The site on this DUF2911 family protein from Sphingobacterium poses a mixed chemical problem. A greasy N-terminal helix lies beside loops rich in arginine and lysine, with a tryptophan among them, and a binder has to find side chains for both kinds of surface. The starting point is a 72-residue minibinder of four helices.

Target: MKATSILFLLTMICTLSFGQTDKSKRPSPPDSVTVTTNDGVTVEIHYSKPSLKGRQLGVDVAPAGKVWRTGANEATTFAVNKDVTIEGKKLPAGKYSLYSIPGEQQSTIIFNKSWNQWGTKYDQTQDALRVDIPNTTASTPQEQFSITVTPTGIVTLAWGEYALPFQVKADQ

Starting binder: MSEIEKLMYEFLRKIGLSDYYAKNMVETMRKAKKAYRKGDIIDFKIAVQQLEDDFPNLEDIIKKLLKIYLSN

Folding the sequences together gives this model.
Amino acid sequence: MKATSILFLLTMICTLSFGQTDKSKRPSPPDSVTVTTNDGVTVEIHYSKPSLKGRQLGVDVAPAGKVWRTGANEATTFAVNKDVTIEGKKLPAGKYSLYSIPGEQQSTIIFNKSWNQWGTKYDQTQDALRVDIPNTTASTPQEQFSITVTPTGIVTLAWGEYALPFQVKADQ
Amino acid sequence: MSEIEKLMYEFLRKIGLSDYYAKNMVETMRKAKKAYRKGDIIDFKIAVQQLEDDFPNLEDIIKKLLKIYLSN
């Protein structure tokens, strides 16, 4: 296929209108959660919600052993208003991108300093923290990826039959 | 960007994608080509699925553009 073939393809479909400024019309629409925990941490997360669409989690999407952008579109962002611990490991106050490495029995959650970018632009040299979390089973299977935060500081990443909860506490 | 990548970018802008969207789509296609050239089937599939999850109503067109891009 040469430049002429590309031009022909462009001509055939140039009448399509894809005004894509409305993020709610994306295949993976945006969502956010903001919770102030009982110990005074404000957790704010913005992300996009990809759907399984018949694909197998851990194989076709979010493949085991590979870094997954933990969402879609722009990087998932995770912000805390004070120094915290994540599963007992320190994370300074600030804004991070959230990535993960799915595993069979446990998964790795990655907090990365480079957050203002498309989610496909993961740079491991900017990792601030990695924590390993046991996998759990979602109580209700999730067609769309979702993130929830409880007042007790539990953040849960859920998609399909899998849930990955991790604990955020104020660093005292 | 290569000449073919510039043509892909211009096409995406013409069909209504913003500069930011179009640049990220081309960059994801570049990741797919890199994985393809290395024979990394898993990373190739990941990049294709990222294109499908991010860009609406373009799945068939994305696959055609990627096939053309991989051939050049």
């Amino acid at each position: 296929m040469k430049a002429t073939s590309i031009l022909f393809l462009l001509t055939m479909i140039c009448t399509l209108s894809f005004g894509q400024t409305d993020k709610s019309k994306r295949p993976s629409p945006p969502d956010s959660v903001t919770v102030t925990t009982n110990d005074g941490v404000t957790v704010e997360i913005h992300y996009s919600k990809p759907s399984l669409k018949g694909r197998q989690l851990g194989v076709d999407v979010a493949p085991a052993g590979k870094v997954w952008r933990t969402g879609a579109n722009e990087a998932t962002t995770f912000a805390v208003n004070k120094d915290v611990t994540i599963e007992g490991k320190k994370l300074p106050a600030g804004k991070y991108s959230l990535y993960s490495i799915p595993g069979e029995q446990q998964s790795t959650i990655i907090f990365n300093k480079s957050w203002n970018q498309w989610g496909t632009k993961y740079d491991q040299t900017q990792d601030a923290l990695r924590v390993d979390i046991p996998n759990t089973t979602a109580s209700t299977p999730q067609e769309q990826f979702s993130i929830t935060v409880t007042p007790t500081g539990i953040v849960t990443l859920a998609w399909g039959e899998y849930a990955l909860p991790f604990q955020v506490k104020a660093d005292q | 960007m290569s000449e073919i990548e510039k043509l892909m970018y211009e096409f995406l802008r013409k069909i209504g994608l913003s500069d930011y969207y179009a640049k990220n789509m081309v960059e994801t296609m570049r990741k797919a080509k890199k994985a393809y050239r290395k024979g990394d089937i898993i990373d190739f599939k990941i990049a294709v699925q990222q294109l499908e999850d991010d860009f609406p109503n373009l799945e068939d067109i994305i696959k055609k553009l990627l096939k053309i891009y991989l051939s050049n």

Every structure and binding effect here, however believable, is a computed prediction and not a measurement.

At the start, binder helices 1 and 4 lie against the target's hydrophobic helix, while helices 2 and 3 meet its loops. Each variant is built on the best design so far, called the template, and compared with it.

The first variant, K14S, Y21E and Q50N, is a better predicted binder and becomes the template. On helix 2, Y21 rested against target R26 and W118; glutamate keeps the tryptophan contact and forms a salt bridge to the arginine. On helix 3, the shorter N50 stays against target R69 and T120 and adds hydrogen bonding to R69. S14 gives up the lysine's contact with target C14. Better polar pairing with the arginines probably explains the gain, though no edit is isolated.

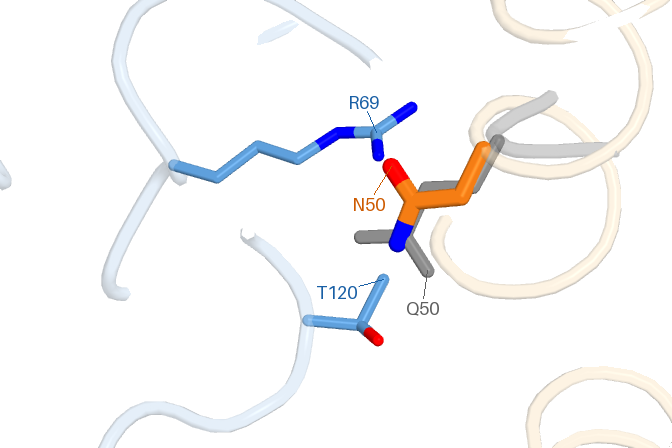
Binder Q50N beside target R69 and T120, with the old side chain gray, the new one orange and target residues blue. In every panel, a dashed line is a polar contact in that particular model; the description keeps to bonds found in a majority of the models.

With L7F, D53E and I68P, the design is a far poorer predicted binder, and the template stays. No reliable pose emerges. In the template, binder L7 and I68 touch target M1 and F8 respectively, while D53 pairs with target R55, lies against P50 and makes a backbone hydrogen bond to S28. A longer acid may fit that niche badly, and proline may disrupt helix 4.

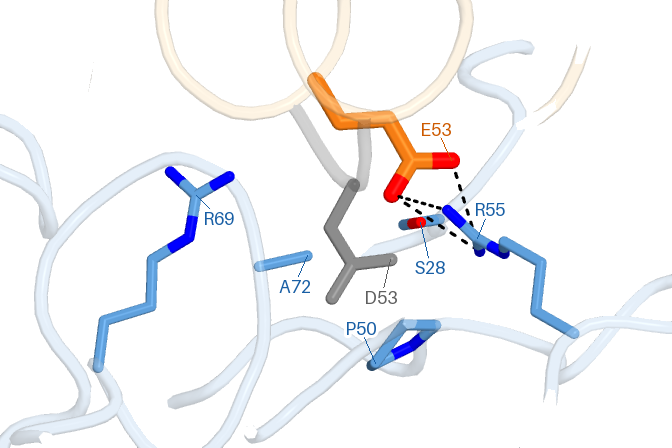
Binder D53E among target S28, P50, R55, R69 and A72.

L7E, I42V and K64E leave predicted binding about the same and are not kept. E7 and E64 lose the old contacts with target M1 and M12, and only graze its A3 and L9. V42 still meets target K66 but no longer P63. Binder F11 picks up target L10, which may offset these losses.

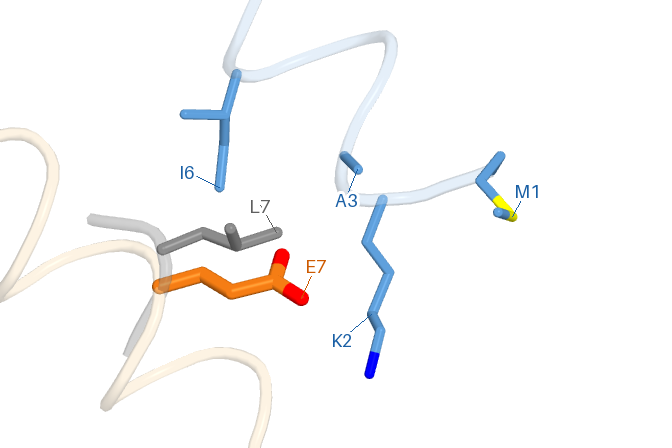
Binder L7E near target M1, K2, A3 and I6.

F11Y, I61R and K64V give a better predicted binder, and all are carried forward. Y11 on helix 1 sits against target I13, as the phenylalanine did. On helix 4, R61 only brushes target L16, where isoleucine covered M12 and L16, and V64 loses the lysine's contact with target M12. Contacts are mostly lost, so they do not explain the improvement.

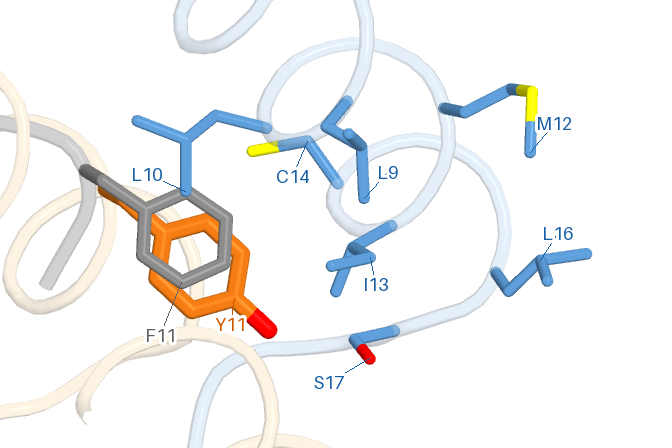
Binder F11Y beside the target stretch that includes L10, M12, I13 and C14.

The variant with I42L, I46R and R61Y is a poorer predicted binder and is set aside. L42 preserves the contact with target K66, and Y61 finds no lasting partner. Binder I46 lay across target P63 and K66, whereas arginine retains only the proline. A positive charge so near the target's lysine is a plausible cost.

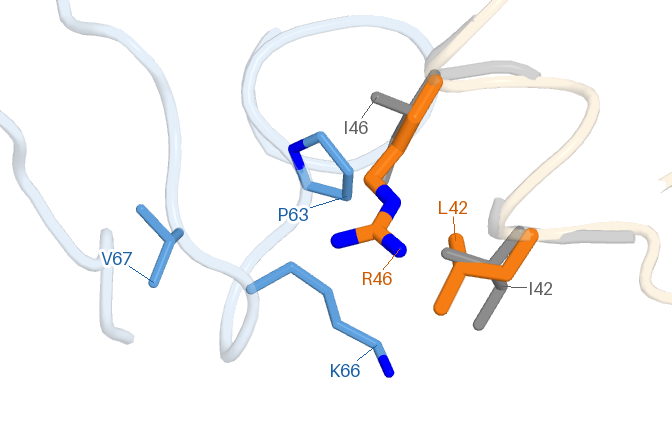
Binder I46R and I42L opposite target P63, K66 and V67.

Predicted binding is essentially unchanged by E3D, L7I and M8H, all on helix 1, so the template stands. Position 3 has no stable contact with either acid. Binder I7 settles against target A3, I6 and L7, where leucine only skimmed the helix, and H8 newly reaches target L10. Extra contact with this helix apparently need not bring a benefit.

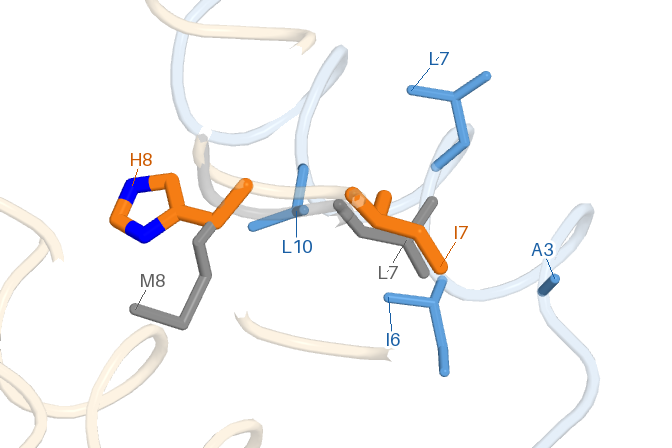
Binder L7I and M8H alongside target A3, I6, L7 and L10.

R13K, I42K and I46E make a poorer predicted binder and are dropped. Binder position 13 stays out of the interface. E46 forms a salt bridge to target K66, but gives up the isoleucine's packing against that lysine and P63, while binder K42 puts a like charge against K66. Both charges tried at position 46 accompany a decline, which suggests that nonpolar cover is worth more here than an ion pair, although position 42 changes each time too.

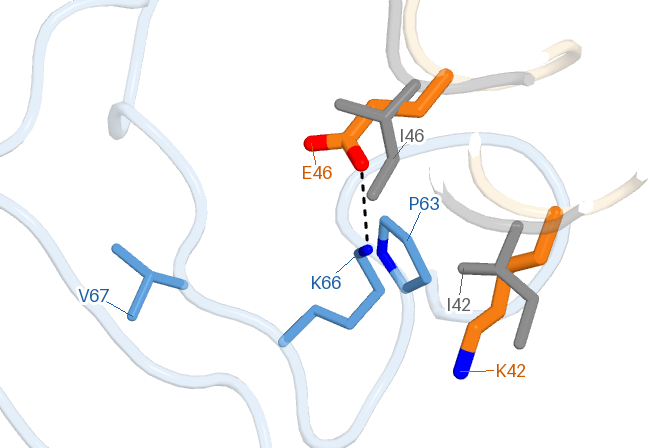
Binder I46E and I42K opposite target P63, K66 and V67.

Combining K45A, Q49L and N72Q yields a much poorer predicted binder, which is discarded. In the template, K45 leans on target D60, Q49 hydrogen-bonds to that residue's backbone and touches target V61, and N72 hardly reaches target M1. The variant cannot be placed with confidence, so its contacts offer no explanation.

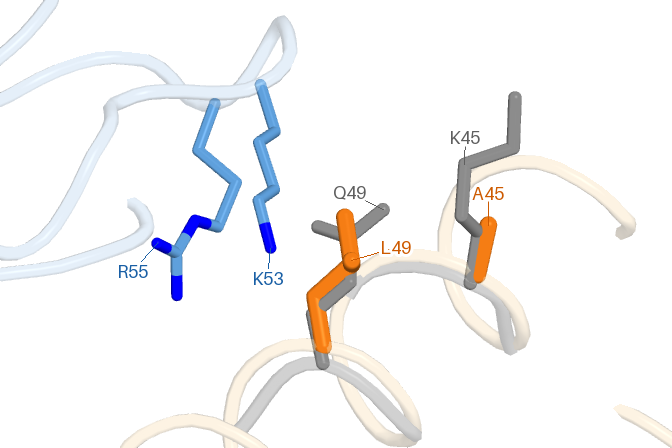
Binder Q49L and K45A with target K53 and R55, the old binder laid onto the new pose.

Y20E, D53E and N72Q also produce a far poorer predicted binder, leaving the template in place. Again the pose is uncertain. The original Y20 lies against target W118 and hydrogen-bonds to its backbone, and D53 bridges to target R55. Both D53E and N72Q have now recurred in large losses. The aspartate is much more closely engaged than the terminal asparagine, so its lengthening seems the likelier fault.

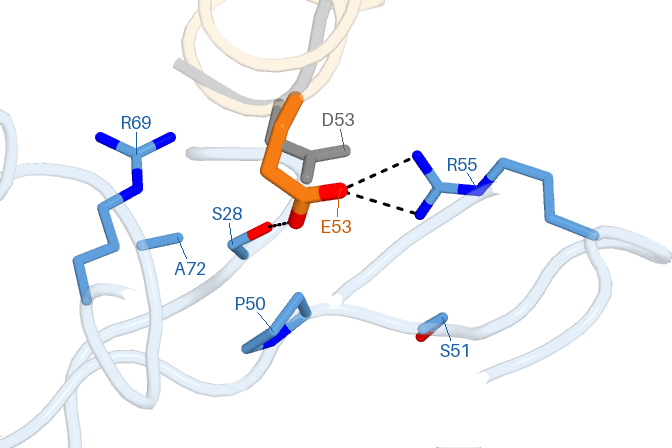
Binder D53E among target S28, P50, S51, R55, R69 and A72.

The variant carrying Q49N, D54I and I68L is a far poorer predicted binder and is not retained. It has no dependable pose, but the template shows what is at stake. Binder D54 forms a salt bridge with target R69 and hydrogen-bonds to the N73 backbone and to W118. An isoleucine side chain can do none of this. That makes D54I the leading suspect, since Q49 has a smaller role and I68 has no persistent contact in this template.

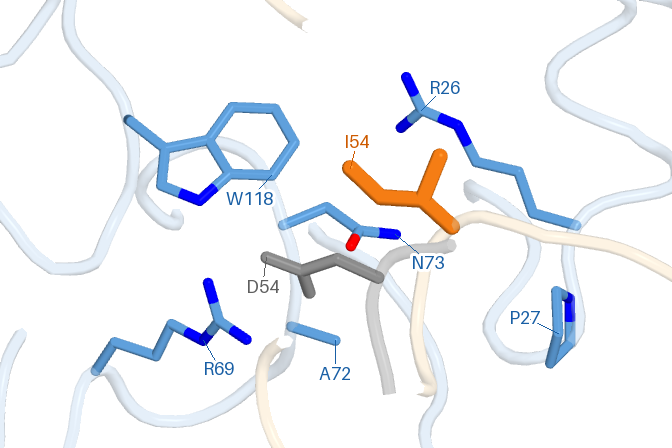
Binder D54I surrounded by target R26, P27, R69, A72, N73 and W118.

Q49V, N57H and V64E result in a better predicted binder, the new template. V49 gives up the hydrogen bond to the backbone of target D60 but stays against V61, so that bond appears dispensable. H57, in a loop, has no regular partner. E64 now lies against target F8, presumably through its methylene groups, and binder helix 1 gains contacts with target M1 and M12. The credit cannot be divided among the edits.

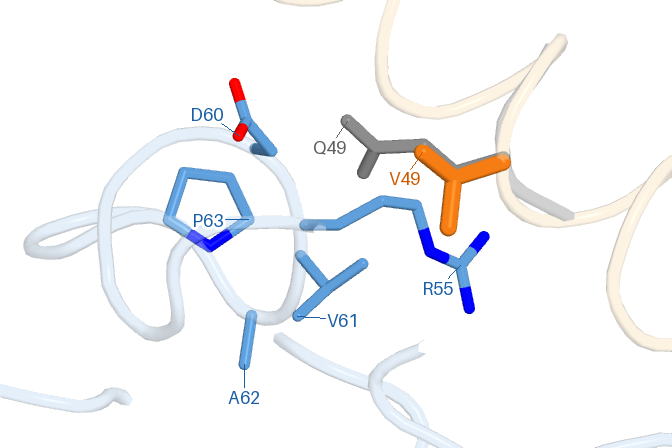
Binder Q49V near target R55, D60, V61, A62 and P63.

After Y20E, N24G and R61I, the design is a much poorer predicted binder, and the edits are abandoned. Binder Y20 and N24 both pressed against target W118; their replacements only graze it, and the hydrogen bond to its backbone disappears. Glycine may also loosen helix 2. I61 meets target F18, replacing the arginine's contact with M12 and hydrogen bond to T15. A weakened hold on the tryptophan is a reasonable reading, with position 61 possibly contributing.

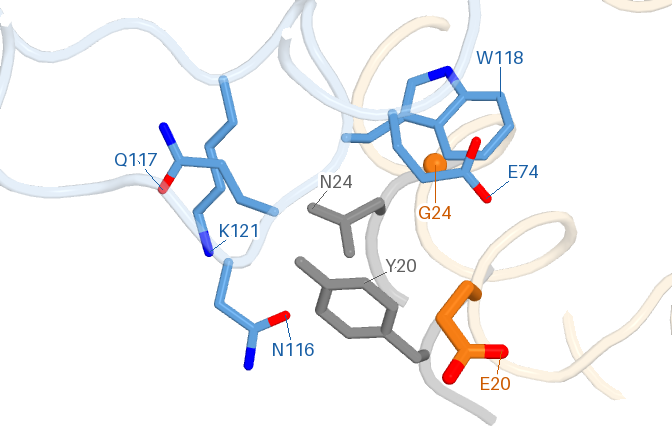
Binder Y20E and N24G near target E74, N116, Q117, W118 and K121.

L7E, I42V and L65F make neither a better nor a poorer predicted binder, and the template is kept. V42 still touches target K66. Binder positions 7 and 65 lose their packing on the patch formed by target M1, L9 and M12, while G16 gains a backbone hydrogen bond to target T21. The precise contacts along the target's helix again seem to matter little.

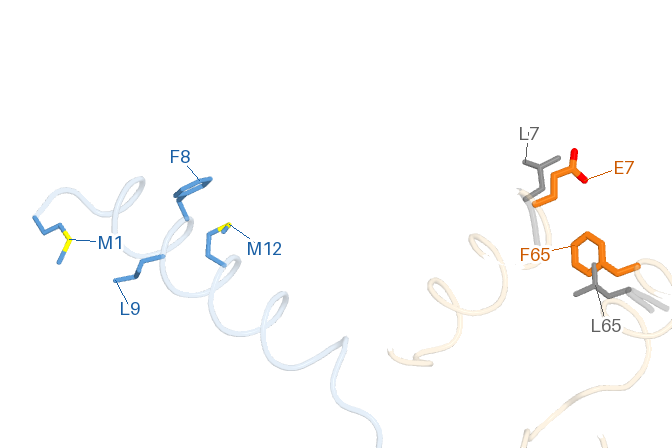
Binder L7E and L65F with target M1, F8, L9 and M12.

Y11A, N24G and L65F amount to a poorer predicted binder and are left behind. A11 keeps target I13 but loses M12, and F65 this time spreads over target L9, M12, I13 and L16. G24 once more makes only glancing contact with target W118. Since L65F was tolerated in the previous variant and N24G recurs in a loss, suspicion falls mainly on the glycine.

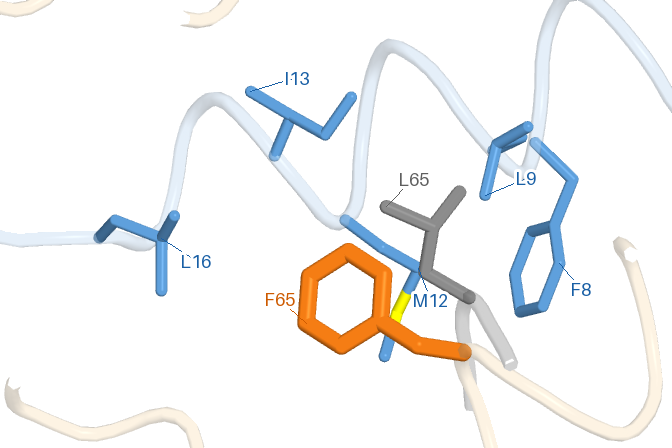
Binder L65F beside target F8, L9, M12, I13 and L16.

With Y11F, D53L and P56L, the result is a poorer predicted binder, so the template holds. F11 covers target M12 and I13 just as tyrosine does, and position 56 remains marginal near target P27. L53 preserves the backbone hydrogen bond to target S28 and the contact with P50, but cannot pair with R55. The missing salt bridge is the most likely cause.

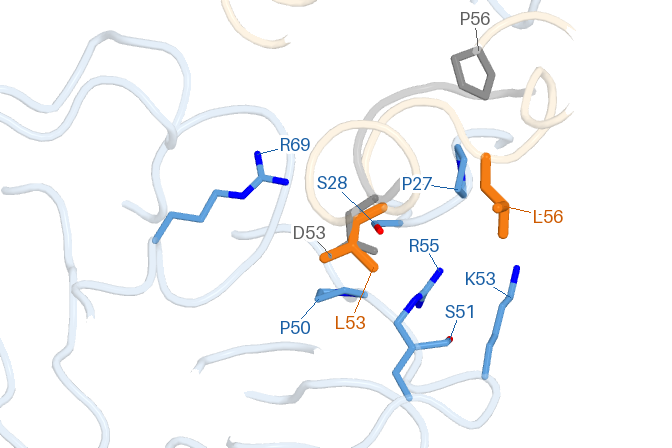
Binder D53L and P56L near target P27, S28, P50 and R55.

Y11A, Y20E and P56G come out level with the template in predicted binding and are not adopted. A11 holds target M12 but not I13, and G56 just brushes target P27. E20 loses the hydrogen bond to the backbone of target W118 and approaches the like-charged E74, yet still lies against the tryptophan. New contacts from binder S14 and I15 to target I13 and G19 may compensate. Tolerance of Y11A and Y20E here strengthens the inference that N24G hurt the earlier variants.

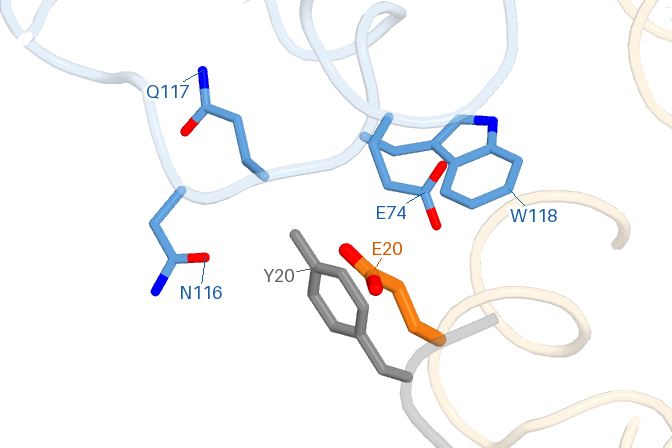
Binder Y20E near target E74, N116, Q117 and W118.

The best design is the template established by Q49V, N57H and V64E. Relative to the start it carries F11Y, K14S, Y21E, Q49V, Q50N, N57H, I61R and K64E. It is a far better predicted binder than the starting design, with a confidently modelled interface.

Final binder: MSEIEKLMYEYLRSIGLSDYEAKNMVETMRKAKKAYRKGDIIDFKIAVVNLEDDFPHLEDRIKELLKIYLSN

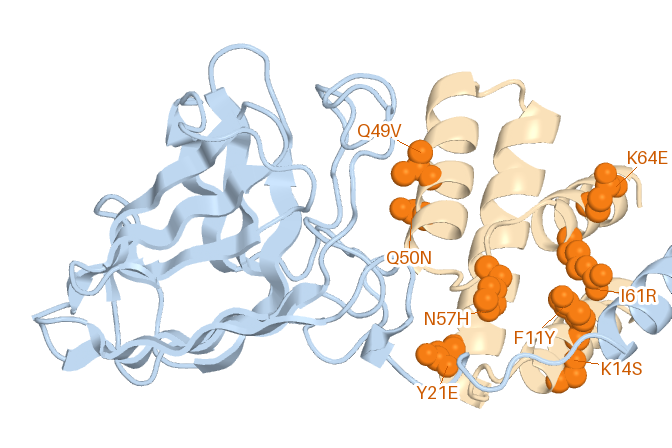
The whole final complex, with the target pale blue, the binder pale orange and the side chains that differ from the start as orange spheres.

The predictions favor a binder anchored on the target's basic loops through helices 2 and 3, though each assignment is inferred from grouped edits. Aspartate suits binder position 53, facing target R55, and position 54, between target R69, N73 and W118. In the best design, binder E21, D43 and E52 add salt bridges to target R26, K66 and R55 respectively, and the short amide of N50 hydrogen-bonds to target R69. Nonpolar side chains fit between these polar sites, with binder I46 over target P63 and K66 and binder V49 against target V61. Target W118 is best kept enclosed by binder positions 20, 21 and 24, where N24 appears harder to spare than Y20.

Binder helices 1 and 4 cover the target's hydrophobic helix, largely through L7, Y11, L65 and I68, but contacts there shift readily and track predicted binding poorly. The predictions argue against lengthening or neutralizing binder D53, making position 54 hydrophobic, charging position 46, and placing glycine at 24 or proline at 68 within the binder's helices.